Substitutions in a nanobody against a RelE/StbE family toxin

The starting design is a nanobody that sits against a helical surface of a bacterial RelE/StbE family toxin, an mRNA interferase from a type II toxin-antitoxin system. All structures and binding effects here are model predictions, not experimental findings.

Target: MKTRVSIAKKAEKSLNKIPKHILIQFDLWVEIIETDGLKSMQKVKGYRDHALKGERKGQRSSSLSKSWRVIYQLNEVTNQLTVEVLEVNHHEYKK

Starting nanobody: QVQLQESGGGLVQPGGSLRLSCAASGTGDFVSNMGWYRQAPGKERELVASIYFSGRTNYAESVEGRFTISRDNVKNTLYLQMNSLKPEDTAMYYCRDRWSTSWGQGTQVTVSS

This is the structural model for those sequences.
């Protein structure tokens, strides 16, 4: 089963505006998922990949840097796992 | 942003081969994932092949073993070598930085006897 990464419209707009060094980190994150699998990405400690709670239940977060996050969800259709990127956010410790 | 121009499409018989080119212009090297996409009439656009930042590649199941994506960073050119072409490969083909929101005109590939 191939794992594919797709991008929601909201995340697409964000990617056009993020710093180049973060886009490179995003590309590496995608590469690991699509070539090595989701679980391989989740084993990278620096990504701090974890499930979200509350209103974001069913979504997950990975860190691209100290301040940039990828929010995603998993969709499985006909034995194909899709990692749908919902948001790529600058997290400035917004309280 | 990098400007991209597709070329190399055409009419070919089943079992034939074509090599698509995607010339990049602008400053610098490729910094993002690059991909070839295709869209047949009445169908959604689909990712056909990716080449990642590291140089590793990935293919749609329908083309694996028949198509080869490659990149020449000196010439800033992306290629898609298409072998053993089938009628179902008929589509408009596009190259793109995978996360870009804009599409070029593409290059038509028609596989017909």
């Amino acid at each position: 089963m191939k794992t594919r990464v797709s991008i929601a419209k909201k995340a697409e707009k964000s990617l056009n505006k993020i710093p180049k060094h973060i886009l490179i980190q995003f590309d590496l994150w995608v590469e690991i998922i699509e070539t090595d699998g989701l679980k391989s990405m989740q084993k990278v400690k620096g990504y701090r990949d974890h499930a979200l709670k509350g209103e974001r239940k069913g979504q997950r977060s990975s860190s691209l840097s100290k301040s940039w996050r990828v929010i995603y969800q998993l969709n499985e259709v006909t034995n194909q796992l899709t990692v749908e990127v919902l948001e790529v956010n600058h997290h400035e410790y917004k309280k | 942003q990098v400007q991209l121009q597709e070329s190399g499409g055409g009419l070919v018989q089943p079992g034939g081969s074509l090599r698509l080119s995607c010339a990049a212009s602008g400053t610098g090297d490729f910094v993002s994932n690059m991909g070839w996409y295709r869209q047949a009439p009445g169908k959604e656009r689909e990712l056909v092949a990716s080449i990642y930042f590291s140089g590793r590649t990935n293919y749609a199941e329908s083309v694996e073993g028949r198509f080869t994506i490659s990149r020449d960073n000196v010439k800033n050119t992306l290629y898609l070598q298409m072998n053993s072409l089938k009628p179902e490969d008929t589509a408009m083909y596009y190259c793109r930085d995978r996360w870009s929101t804009s599409w070029g005109q593409g290059t038509q590939v028609t596989v017909s006897s």

With residues numbered sequentially along each chain, the nanobody's R56 in CDR2 forms a salt bridge with target E31, and its R98 in CDR3 forms another with target E34. Each step makes substitutions in the incumbent, the best nanobody so far, and is judged against it.

We begin in CDR2 with Y52I and R56I, after which predicted affinity stands below that of the incumbent. Y52 only grazes target E31, but R56 pairs with its charge, which isoleucine cannot do. The variant has no reliable placement on the toxin, so the starting design stays.

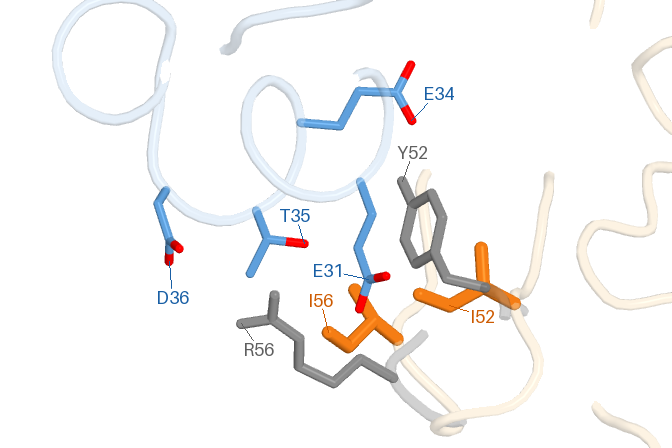
Y52I and R56I with target E31, E34, T35 and D36; close-ups show old side chains in gray, new ones in orange and target residues in blue. Each close-up shows one of several predicted models, with close polar atoms joined by dashes; the text follows the consensus of the predictions, so the two can differ.

For N58K, also in CDR2, the prediction is that binding holds steady. The asparagine has no consistent partner, while the lysine forms a salt bridge with target E31. That acid already pairs with the nanobody's R56, so another cation may add little. N58 is retained.

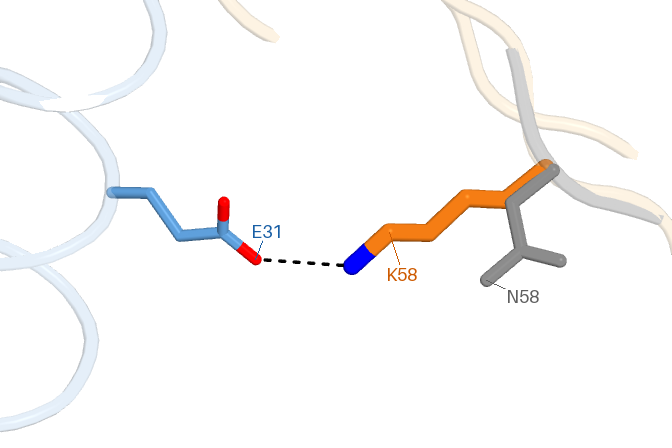
N58K with target E31, the old binder laid onto the new pose.

With R98Y and W99R in CDR3, binding is expected to decrease. Tyrosine removes the charge that meets target E34, and arginine replaces a tryptophan with no stable contact in this pose. The variant cannot be docked with confidence, and both substitutions are dropped.

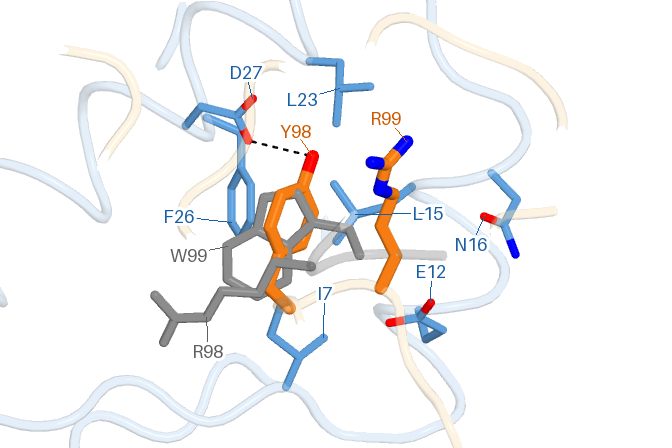
W99R and R98Y with target residues including L15, L23, F26 and D27.

Modelled affinity after Y52A and S54Y in CDR2 falls below the incumbent's. This removes the ring that brushes target E31 and puts one on a position with no regular partner. No dependable pose emerges to explain the loss, and the pair is discarded.

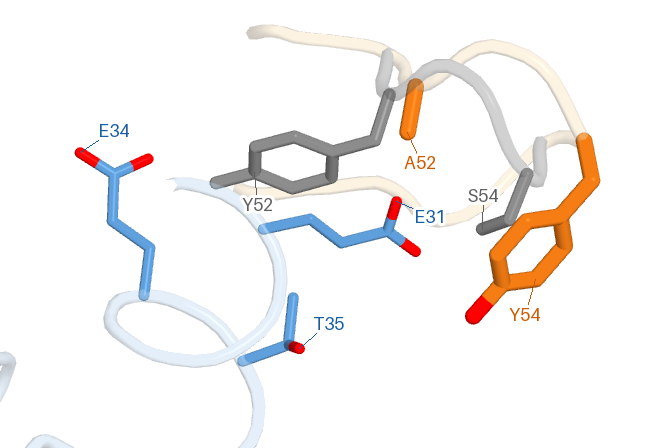
S54Y and Y52A with target E31, E34 and T35, the variant laid onto the earlier design's pose.

For Y52V with S54R, computed binding deteriorates. Arginine might seem suited to the acids near target E31, but the placement is again uncertain and the incumbent stays. Every variant lacking Y52 has lost ground, which suggests the ring matters, although it is never changed alone.

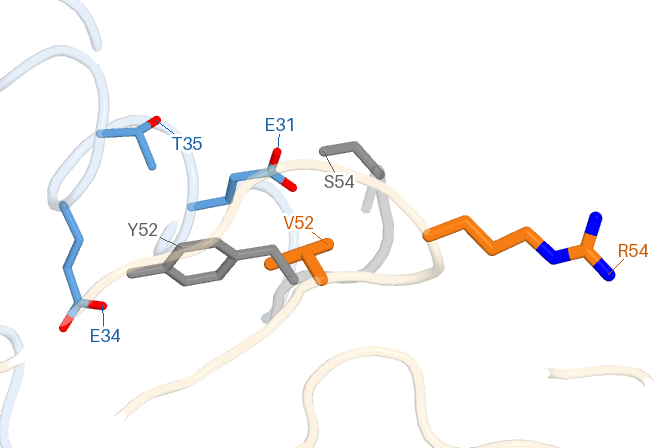
S54R and Y52V with target E31, E34 and T35, the variant laid onto the earlier design's pose.

Once N33S is made in CDR1, binding is expected to increase. The asparagine has no lasting contact, whereas the serine hydrogen-bonds to target D27. The pose shifts, and the nanobody's S32 also settles against D27. The shorter side chain plausibly lets the loop approach the helix, and this variant becomes the incumbent.

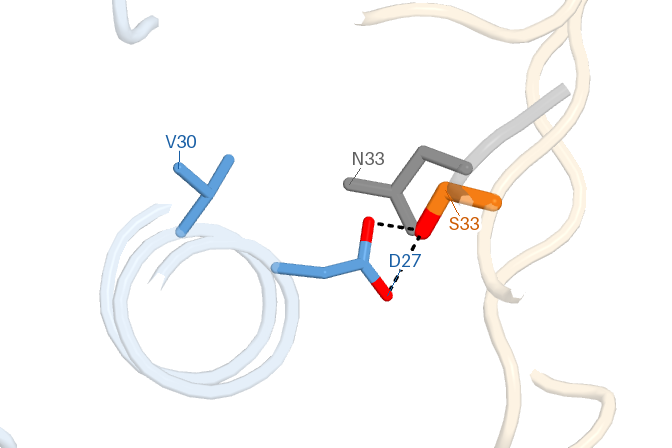
N33S with target D27 and V30.

Predicted affinity after F53R in CDR2 and T101I in CDR3 rises above the incumbent's. F53 only skims target D27 and E31, while R53 lies against target I24, presumably through its aliphatic stem. I101 turns a glancing contact with target N16 into proper packing. Either could account for the gain, and both are carried forward.

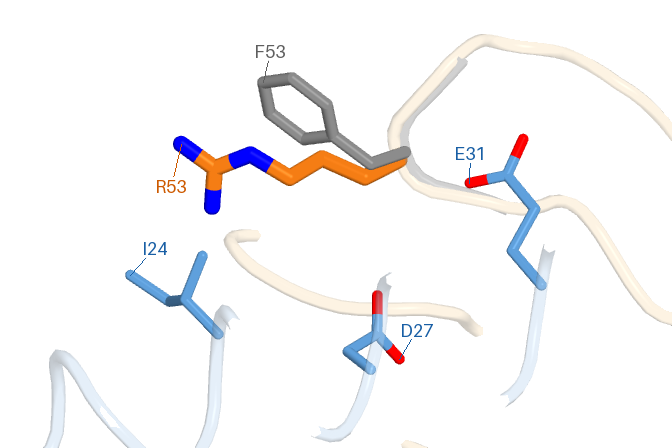
F53R with target I24, D27 and E31.

For V31I in CDR1 and Y59F in CDR2, modelled binding improves. V31 grazes target K20 and I24, and I31 grazes only I24. F59 gives up the tyrosine's faint contacts with target K2 and R4. These contacts do not explain the gain, but both substitutions are kept.

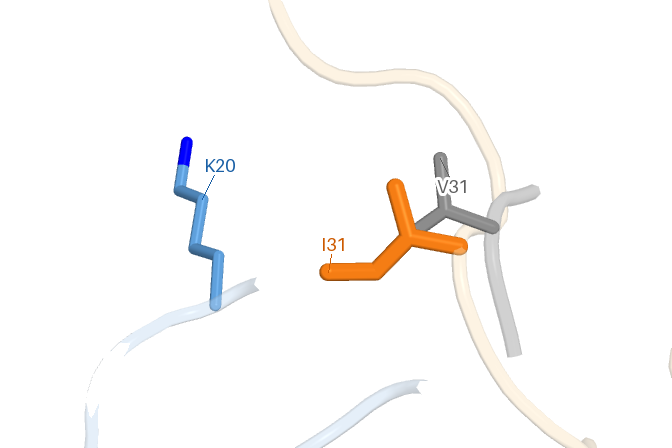
V31I with target K20.

With R98N in CDR3, binding is expected to drop sharply. The short, neutral asparagine loses the salt bridge to target E34, and the nanobody's N58 loses a hydrogen bond to the E34 backbone. New packing by its Y52 on target E34 and its R53 on target D27 does not compensate. As a lone substitution, this is good evidence that the arginine is an anchor, and R98 stays.

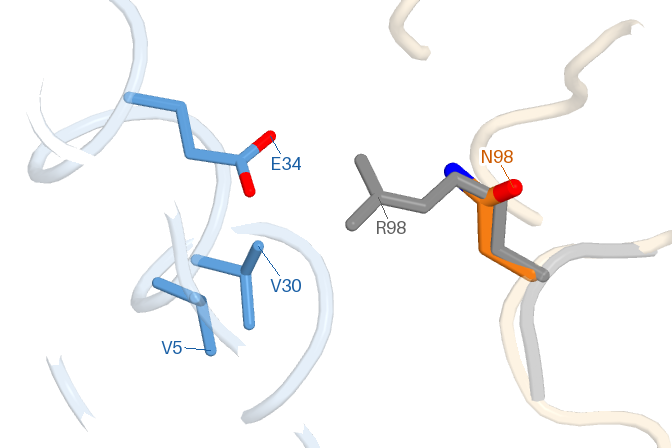
R98N with target V5, V30 and E34.

Computed affinity after R98N together with I101L lies far below the incumbent's. The bridge to target E34 is gone again, L101 keeps the isoleucine's contact with target E12 but not N16, and the nanobody's S32 comes off target D27. R98N is so costly alone that we cannot judge the leucine, and neither is kept.

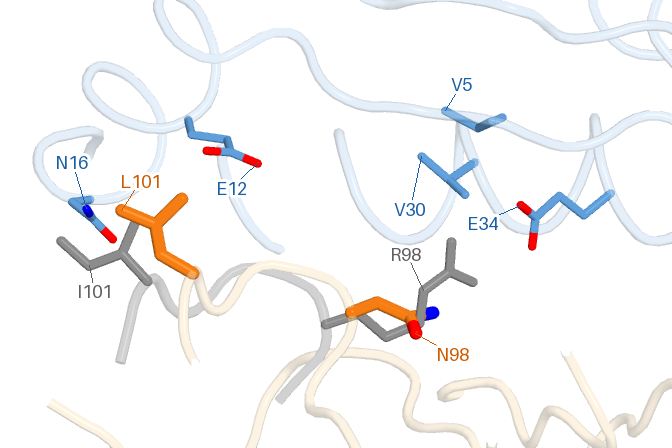
I101L and R98N with target V5, E12, N16, V30 and E34.

For S32T in CDR1 and I101V in CDR3, predicted binding is essentially unchanged. Threonine, with its extra methyl, adds target L23 to the D27 contact, while the smaller valine leaves target N16 and hardly reaches E12. A gain and a loss may cancel, or both may be minor. The incumbent stands.

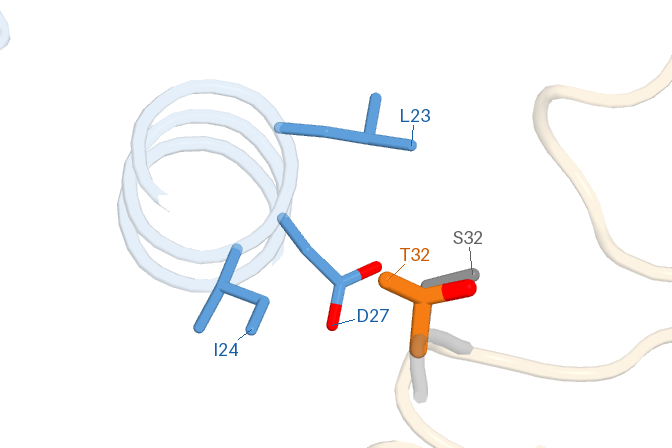
S32T with target L23, I24 and D27.

Given S32R in CDR1 and S54N in CDR2, binding is expected to weaken greatly. R32 rests on target L23 instead of D27, with no salt bridge to that acid. N54 preserves the hydrogen bond that S54 now makes to target E31, but the nanobody's N58 loses its hold on the target E34 backbone. The blame cannot be divided, and both serines remain.

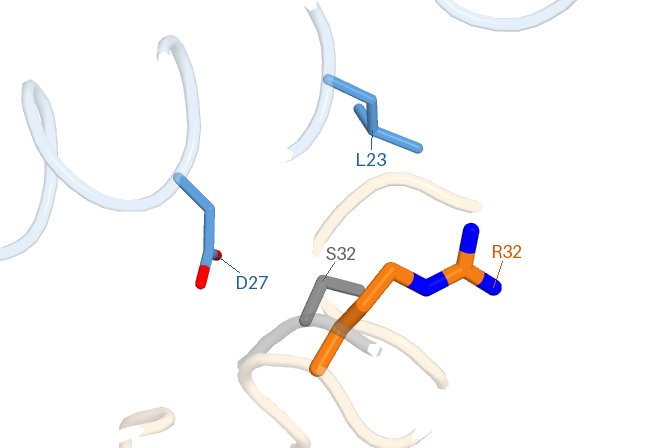
S32R with target L23 and D27.

After G28D and D29I in CDR1, modelled affinity exceeds the incumbent's. Glycine offers no side chain, whereas D28 nestles against target K20 and forms a salt bridge with it. Position 29 engages the toxin neither before nor after. The new charge pair is the likelier cause, though it is not tested alone, and both substitutions join the incumbent.

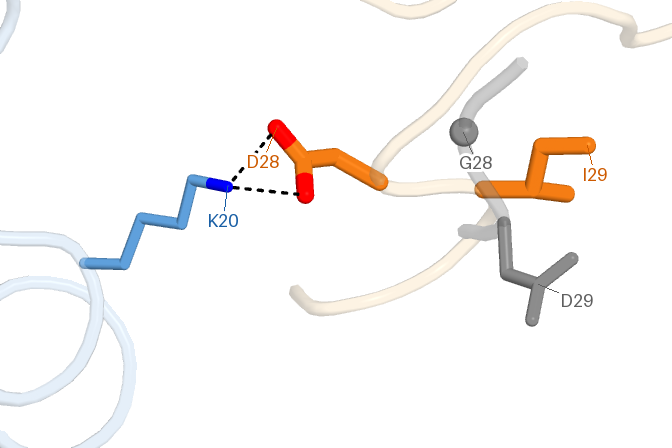
G28D and D29I with target K20.

For R56G and N58L in CDR2, computed binding deteriorates severely. By now R56 lies across target E31 and T35, bridges to E31 and D36, and hydrogen-bonds to T35, while N58 hydrogen-bonds to target K2 and the E34 backbone. Neither glycine nor leucine offers those polar side-chain interactions. The variant finds no convincing pose and is set aside.

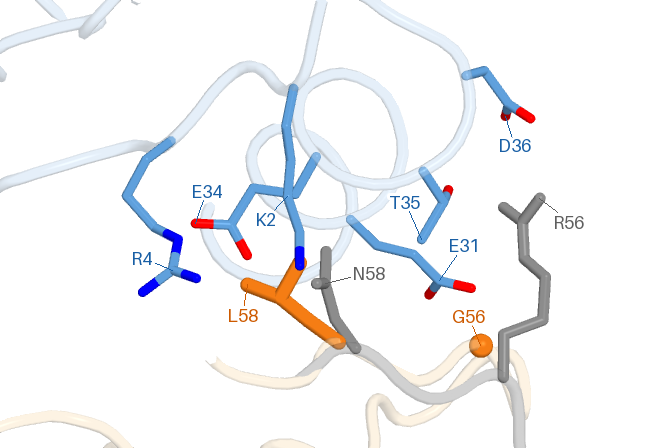
R56G and N58L with target K2, R4, E31, E34, T35 and D36, the variant laid onto the earlier design's pose.

With R53G and R56F in CDR2, binding is expected to fall steeply. Glycine removes the side chain lying on target I24, and phenylalanine offers bulk but no charge to target E31 and D36. The placement is again unreliable, so both arginines stay.

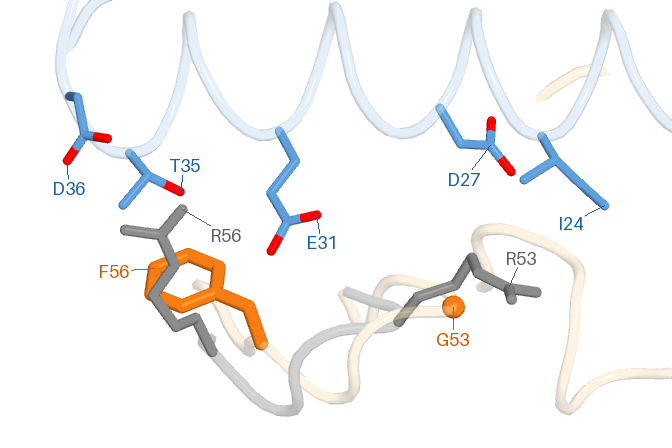
R56F and R53G with target I24, D27, E31, T35 and D36.

Predicted affinity after R56S in CDR2 and W99P in CDR3 stands far below the incumbent's. S56 manages only a hydrogen bond to target E31. In the incumbent, W99 fills a largely hydrophobic patch of target I7, L15, L23, F26, D27 and V30 and hydrogen-bonds to D27, whereas proline reaches only L23. The nanobody's D28 salt bridge, S32 packing and N58 bond to the target backbone also go, suggesting a general loosening. Neither substitution is kept.

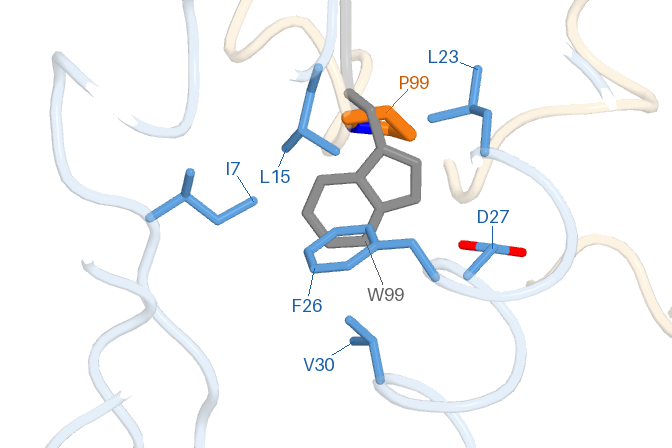
W99P with target I7, L15, L23, F26, D27 and V30.

For S32Y in CDR1, modelled binding holds level. The ring trades the serine's contact with target D27 for packing against target L23 and I24, apparently an even exchange. Bulk alone is therefore unlikely to explain the earlier S32R and S54N result. S32 is retained.

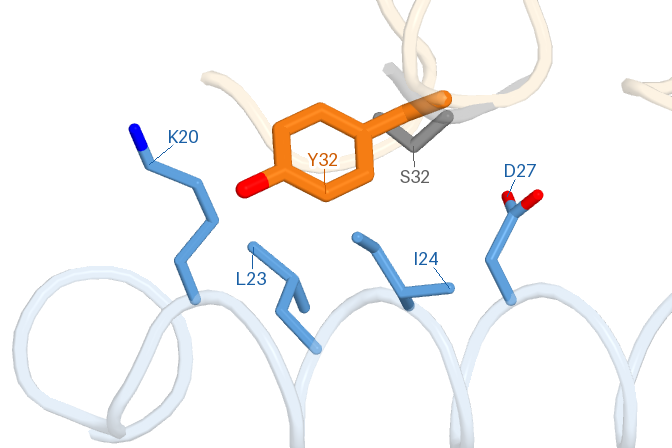
S32Y with target K20, L23, I24 and D27.

The best design overall carries G28D, D29I, V31I, N33S, F53R, Y59F and T101I. It has a confidently modelled interface and is predicted to bind far better than the start.

Final nanobody: QVQLQESGGGLVQPGGSLRLSCAASGTDIFISSMGWYRQAPGKERELVASIYRSGRTNFAESVEGRFTISRDNVKNTLYLQMNSLKPEDTAMYYCRDRWSISWGQGTQVTVSS

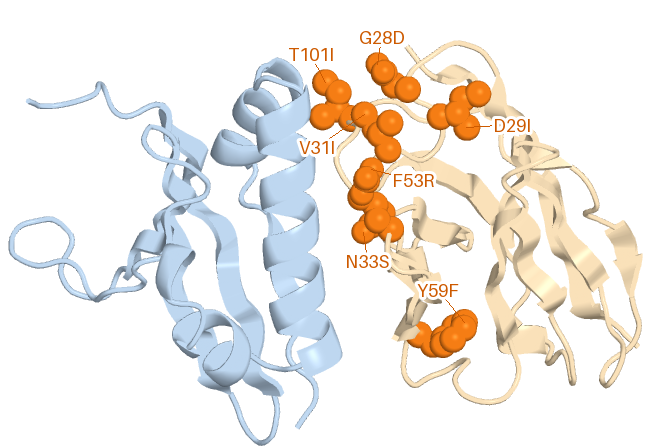
The final complex, with the target in pale blue, the binder in pale orange and side chains that differ from the start as orange spheres.

For this toxin, the predictions favor a binder that meets the helical acids with long cations and covers the adjacent hydrophobic patch with a large aromatic. In the nanobody, that means R98 for target E34, R56 for target E31 and D36, and W99 over target L23, F26 and their neighbors. R98 is shown to matter on its own, while the case for R56 and W99 rests on their contacts and on paired substitutions.

Around this core, the predictions favor a small hydroxyl at binder position 33 for target D27, an acid at 28 for target K20, and aliphatic surface at 53 and 101 for target I24 and for E12 and N16. The binder's Y52, S54 and N58 hydrogen-bond around target E31 and E34, and its N58, F59 backbone and framework E64 hold target K2. Binder position 32 tolerates serine or tyrosine, and probably threonine. The changes to avoid are stripping the charge from 56 or 98, giving up the rings at 52 or 99, and combining S32R with S54N.